# Substitutions in a minibinder designed against a Chryseolinea soli monooxygenase

The target was the antibiotic biosynthesis monooxygenase from Chryseolinea soli.

Target sequence: MKQIFIDKFVLPENAKAEFFQRMNYNRTFLKTQPGFISDAAYERTDEQGNLVVVTVAVWESEDAIAKAKAAVQNEYKRIGFNMPAMLERLKITIERATYHEIGE

Starting minibinder, 83 residues: LSINERLRLIARIVIEEAKDKADDYEKLSDEELLRVMRKYAKKLSKESPEFRKSFRYNKHQFGEDSLIEGLAIKFKEYMRRRR

Predicted structure:
């Protein structure tokens, strides 16, 4: 069954440049993974002046997204990137969930 | 709890557990501190349901190695600030 992986980030404006660099790297990496279907990224400014970014990645199966998650963790280790440390340092909040498409 | 709250919670619990030995740990290499943080994570996963739940959840999101590195970073910040 198709898996829709959605992250919602809220970040101060001064975190934008570094966050987008990492987001673009990750999006490029995900496109090479088996079972990747498509992705999209959206942004808005909230009432406090923070940037709100939503990323959507679509995977063909639960197995595909599980393997992709492991591949991302290994790639981050290889390049020396620590995502939880970046989130804390730049004061970025994240909400994350996986969905099924309605009407599949 | 949010992912961010769980990250802060596991760091707070490790710091409270380890703070009495901070002078000793300040002398460690980065590699040695990572080993110490891994030991605390194992210990606290057995002893504290609160730690276990949040560590497991975030391990699923980011991998164990990333969380252990994060704990070491937070403990180094703690050691620096307390002086």
């Amino acid at each position: 069954m198709k898996q829709i992986f959605i992250d919602k980030f809220v970040l101060p404006e001064n975190a934008k440049a570094e966050f987008f660099q990492r987001m673009n790297y990750n999006r490029t990496f995900l496109k090479t993974q088996p079972g990747f279907i498509s992705d999209a990224a959206y942004e808005r400014t909230d009432e406090q002046g923070n940037l709100v970014v939503v990323t959507v990645a679509v995977w063909e199966s639960e197995d595909a997204i599980a393997k992709a998650k492991a591949a991302v963790q290994n790639e981050y280790k290889r390049i020396g990137f620590n995502m939880p440390a970046m989130l804390e340092r730049l004061k970025i909040t994240i909400e994350r969930a996986t969905y099924h498409e309605i009407g599949e | 709890l949010s992912i961010n709250e769980r990250l802060r919670l596991i760091a707070r619990i490790v710091i409270e557990e380890a703070k009495d030995k901070a002078d000793d740990y300040e002398k460690l290499s980065d590699e040695e501190l990572l080993r110490v943080m891994r030991k605390y994570a194992k210990k606290l996963s057995k002893e504290s349901p609160e730690f276990r739940k949040s560590f497991r959840y975030n391990k699923h999101q980011f991998g164990e190695d990333s969380l252990i590195e994060g704990l070491a970073i937070k403990f180094k910040e703690y050691m620096r600030r307390r002086r």

All structures and binding outcomes described here were computed by a model, and none was measured.

(1) The first design, K46R in binder helix 3, left predicted binding essentially unchanged. Neither lysine nor arginine made a lasting contact with the target, and the exchange preserved the positive charge. The starting design remained the running best.

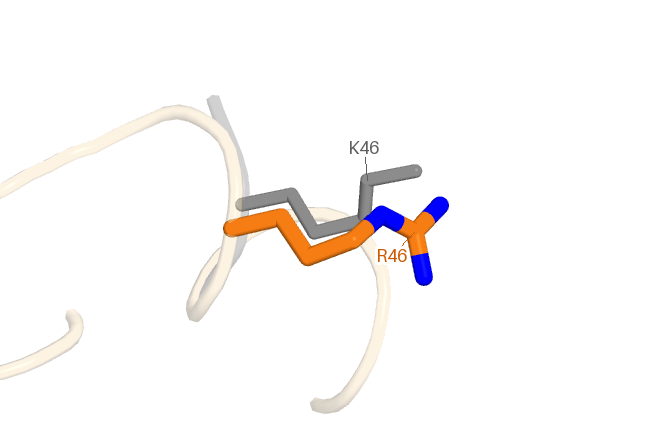
Binder substitution K46R, with the old side chain in gray and the new one in orange; target residues, blue in close-ups, are too distant to appear here. Only one of the repeated predictions is pictured each time, with dashes for its possible hydrogen bonds; the description keeps to bonds found in a majority of the models.

(2) L67A, in binder helix 5, was predicted to impair binding severely. The leucine had only grazed target P84, yet with alanine the model could not place the binder with confidence. So slight a contact does not explain the loss, although the leucine may have supported the binder's own fold.

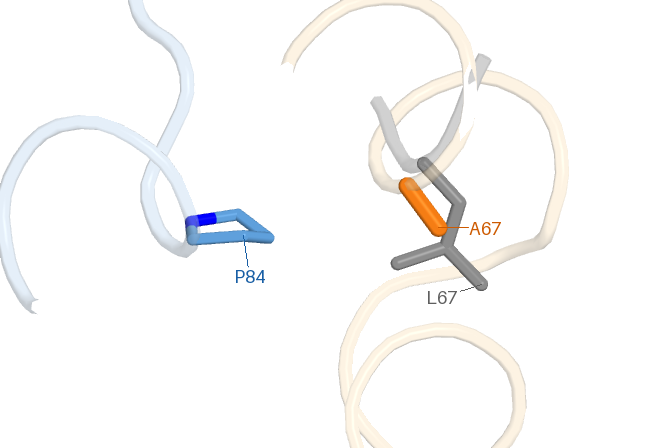
Binder substitution L67A beside target P84.

(3) With F62M in helix 4, the binder was far less likely to bind, by the model. The phenylalanine had rested against a hydrophobic patch formed by target M83, P84 and L87, and the methionine design gave no reliable complex. Methionine is also nonpolar, but its flexible chain probably could not replace the broad, rigid ring.

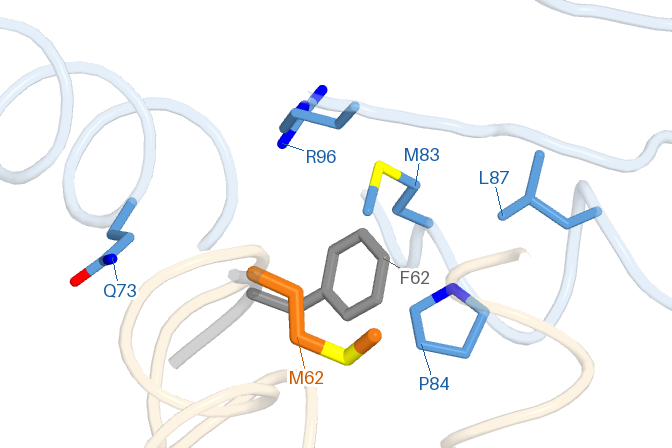
Binder substitution F62M with target Q73, M83, P84, L87 and R96.

(4) Y57F, also in binder helix 4, made no appreciable difference to predicted binding and was not kept. The substitution removed only a hydroxyl group, at a position where neither ring engaged the target consistently.

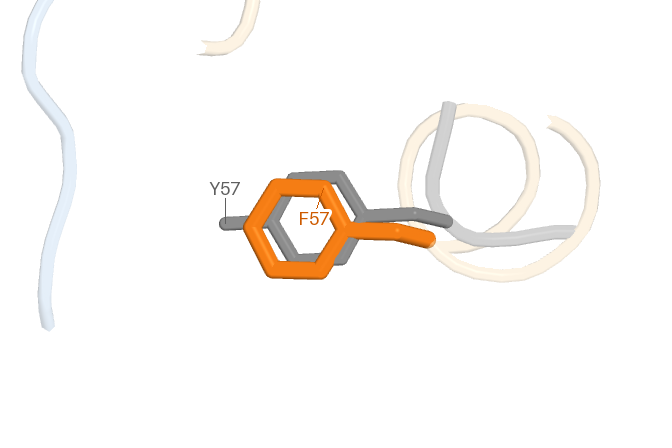
Binder substitution Y57F, with no target residue near enough to draw.

(5) The substitution I3L, in binder helix 1, greatly impaired predicted binding. Isoleucine had lain against I94 in a target strand, whereas the leucine design had no dependable placement. Because the two side chains are isomers, the result suggested that shape mattered here, perhaps specifically isoleucine's branch close to the backbone.

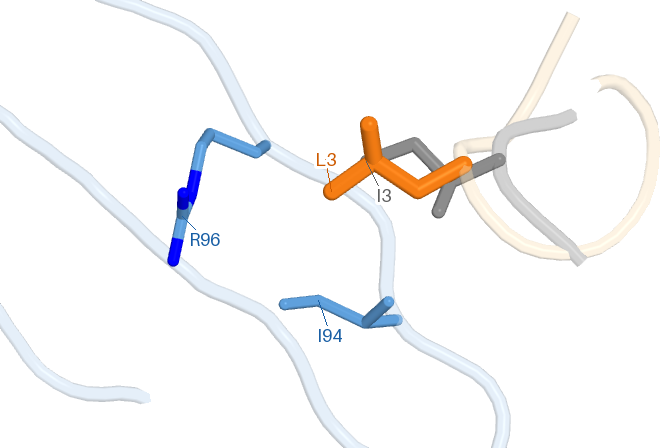
Binder substitution I3L near target I94 and R96.

(6) The design with L7R in binder helix 1 was much less likely to bind, according to the model. Leucine had sat against target P84 and E88, and with arginine no confident complex emerged. Although arginine could in principle pair with that glutamate, the cost of putting a long, charged group into a packed site probably outweighed any attraction.

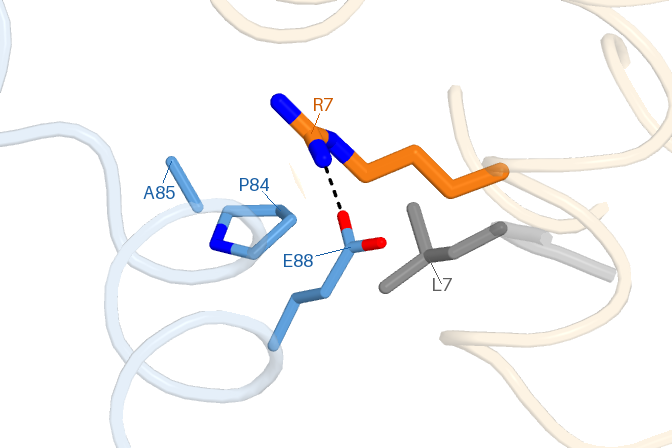
Binder substitution L7R with target P84, A85 and E88.

(7) F62L, in binder helix 4, was predicted to impair binding sharply. The model no longer found a convincing arrangement to replace the one in which phenylalanine covered target M83, P84 and L87. Together with F62M, this suggested that hydrophobicity alone was insufficient and that the patch favored the ring's size or flatness.

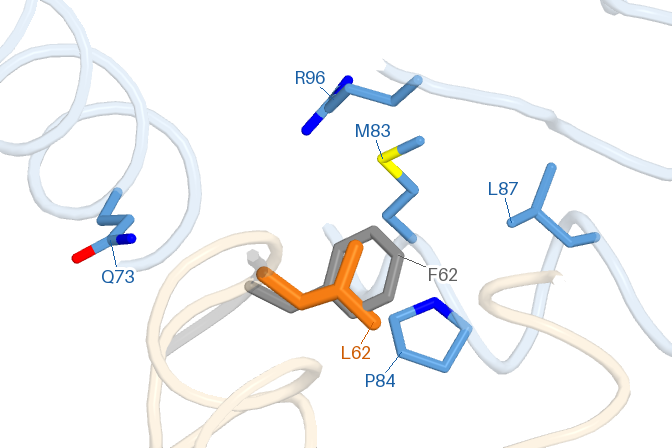
Binder substitution F62L among target Q73, M83, P84, L87 and R96.

(8) Introducing Q61M into helix 4 made the binder less likely to bind, by the model. Glutamine had brushed target Q73 and R96, while methionine settled more fully against R96. The closer contact did not account for the decline; a polar side chain may simply have suited these polar surroundings better.

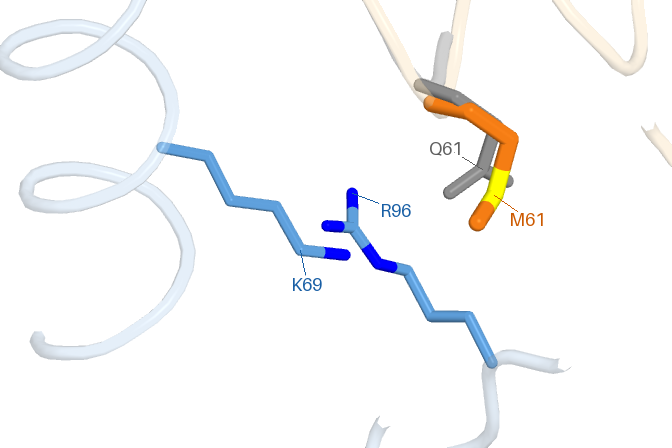
Binder substitution Q61M with target K69 and R96.

(9) N4L, in binder helix 1, was predicted to impair binding. Asparagine had hydrogen-bonded to the backbone of target I92 and I94 and leaned on T93. Leucine, whose side chain cannot form such bonds, lay against target E88, K91 and T93. Elsewhere, binder L7, L67 and I73 gained packing with target L87, P84 and N82, respectively, but binder R8 lost its salt bridge to target E88 and binder H60 its hydrogen bond to target K69. The added packing apparently did not repay the lost polar interactions.

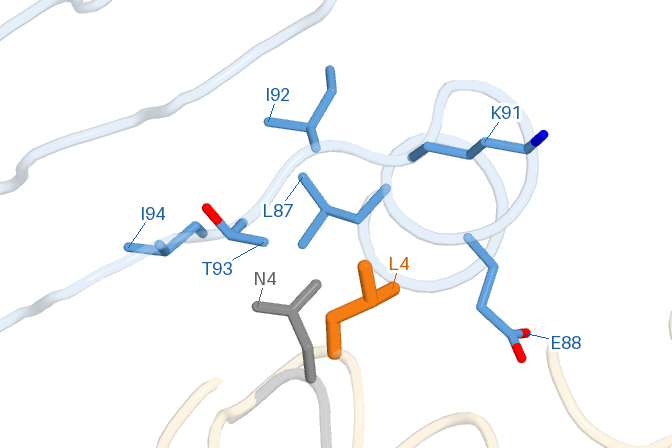
Binder substitution N4L with target L87, E88, K91, I92, T93 and I94.

(10) By the model, E69D in binder helix 5 lowered the likelihood of binding. Glutamate had hydrogen-bonded to N82 in a target loop, which aspartate scarcely reached, and binder L7 also lost its packing against target E88. With the charge unchanged, the shorter reach was a plausible cause.

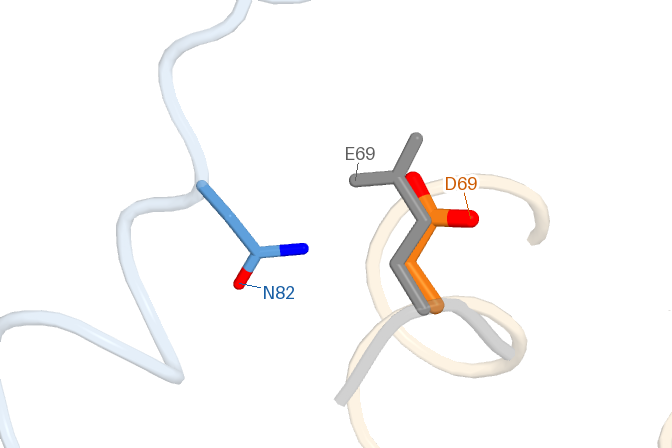
Binder substitution E69D beside target N82.

(11) R8G, in binder helix 1, impaired predicted binding. The arginine's salt bridge to target E88 gave way to a marginal contact, and binder F62 lost its packing against target L87. Glycine also tends to destabilize helices, which may have added to the cost. The starting design was still the running best.

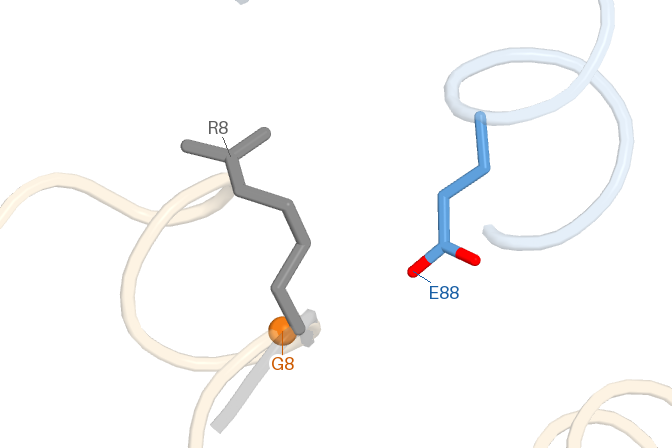
Binder substitution R8G beside target E88.

(12) E69R, in binder helix 5, was predicted to improve binding, and this design became the running best. Arginine gave up the hydrogen bond to target N82 and only skimmed target K77, F81 and N82. Binder D65 lost its salt bridge to target K77, while binder I73 gained packing against target N82 and A85. Since both E69D and E69R removed the hydrogen bond, that loss alone could not decide the outcome. The benefit may have come from a small repositioning of helix 5 that brought I73 into the interface.

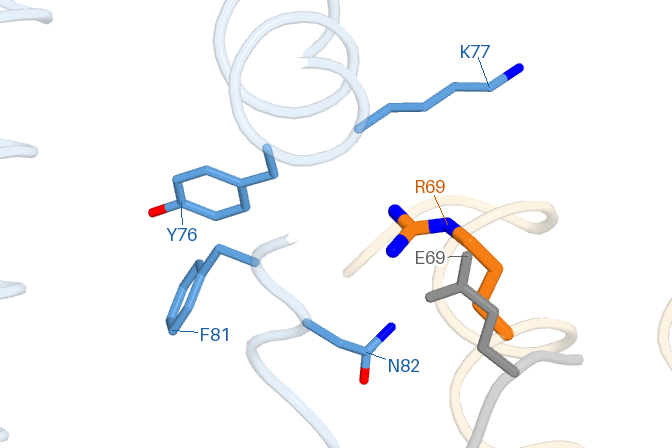
Binder substitution E69R with target Y76, K77, F81 and N82.

(13) Y57F in binder helix 4, now added to the E69R design, left it about as likely to bind, by the model. Position 57 again had no persistent target contact with either side chain. Binder K74 gained packing against target E88 while binder R8 lost its salt bridge to the same residue, changes that may have offset each other. The tyrosine was retained.

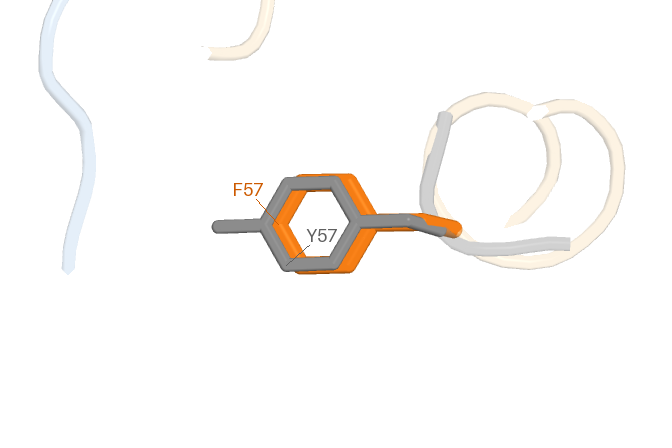
Binder substitution Y57F, with no target residue within drawing distance.

(14) With D65S in binder helix 5, predicted binding held steady. Aspartate and serine each made only glancing contact with target K77, so there was no longer a salt bridge to lose. Binder R69 gained a hydrogen bond to the backbone of target F81 without evident benefit, and the substitution was not carried forward.

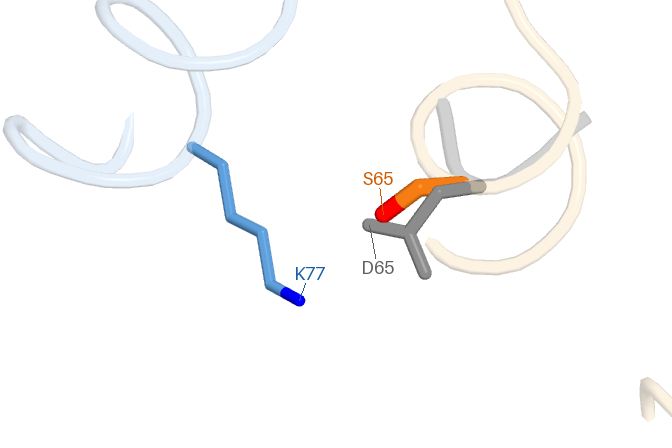
Binder substitution D65S beside target K77.

(15) The design adding K74M in binder helix 5 was more likely to bind, by the model, and became the running best. Lysine had formed a salt bridge with target E88 in the starting design but had no stable target contact after E69R. Methionine rested against E88, probably offering a nonpolar surface to the carbon portion of that glutamate.

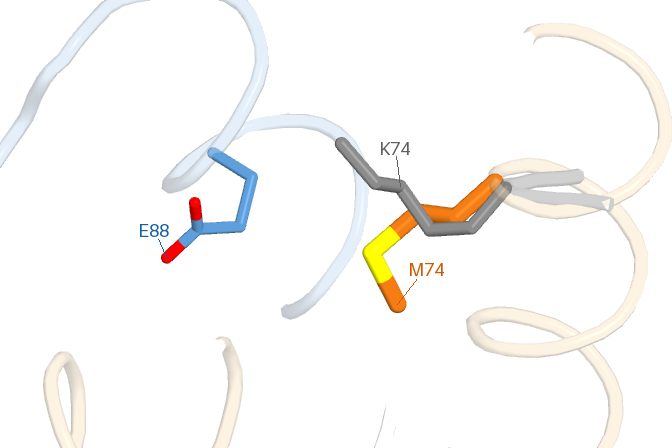
Binder substitution K74M beside target E88.

(16) G70F, in binder helix 5, improved predicted binding and was kept. Glycine had made only faint contact with target N82, whereas phenylalanine spread across target P84, A85 and E88. Binder S66 gained a hydrogen bond to target N82, and binder M74 lost its packing against target E88. The ring probably filled space that glycine had left open, and replacing glycine may also have steadied the helix.

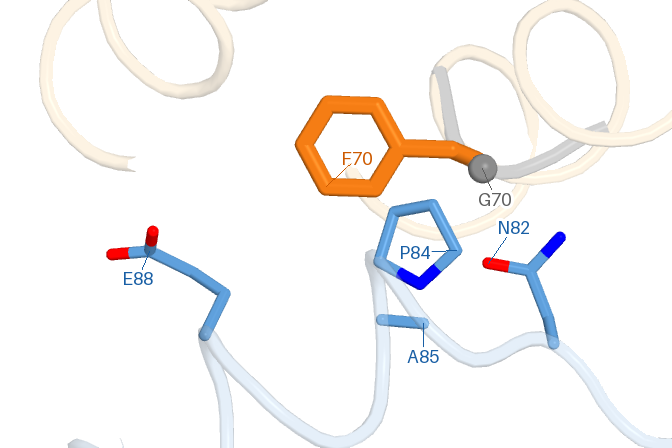
Binder substitution G70F with target N82, P84, A85 and E88.

The best design overall combined E69R, G70F and K74M. By the model, it was far more likely to bind than the starting design, and its interface was predicted with confidence.

Final sequence: LSINERLRLIARIVIEEAKDKADDYEKLSDEELLRVMRKYAKKLSKESPEFRKSFRYNKHQFGEDSLIRFLAIMFKEYMRRRR

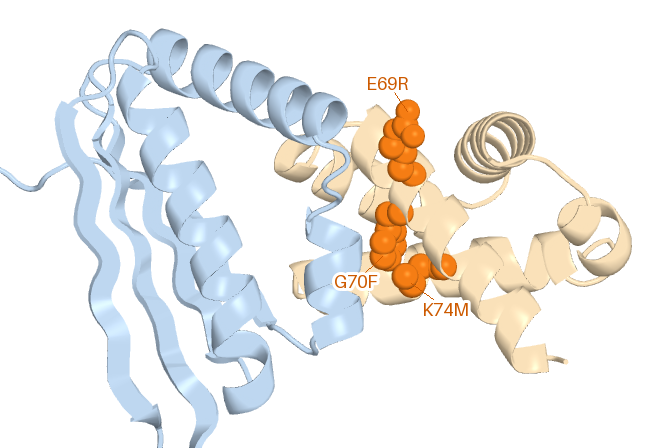
The whole final complex, with the target in pale blue, the binder in pale orange and the side chains that differ from the start as orange spheres.

The predictions favored a binder that covered the target's helical surface from M83 to E88 with well-fitted nonpolar side chains. Binder F62 lay over target M83, P84 and L87, binder F70 over target P84, A85 and E88, and binder L7 and I73 extended the coverage. At the target strand, the model preferred isoleucine at binder position 3 against I94, and asparagine at position 4 for hydrogen bonds to the target backbone. Binder R8 supplied a salt bridge to target E88, while binder S66 hydrogen-bonded to target N82 and the backbone of binder Q61 to target R96.

The model also favored binder L67, R69 and M74, although their direct contacts explained little, and R69 ended close to the like charge of target K77. Conservative changes at binder positions 46 and 57 were neutral, as was serine at 65 once its salt bridge had gone. The predictions argued against replacing the ring at binder position 62 with an aliphatic chain, moving the branch at 3, placing arginine at 7, making 4 or 61 nonpolar, and shortening the side chain at 8, 67 or 69.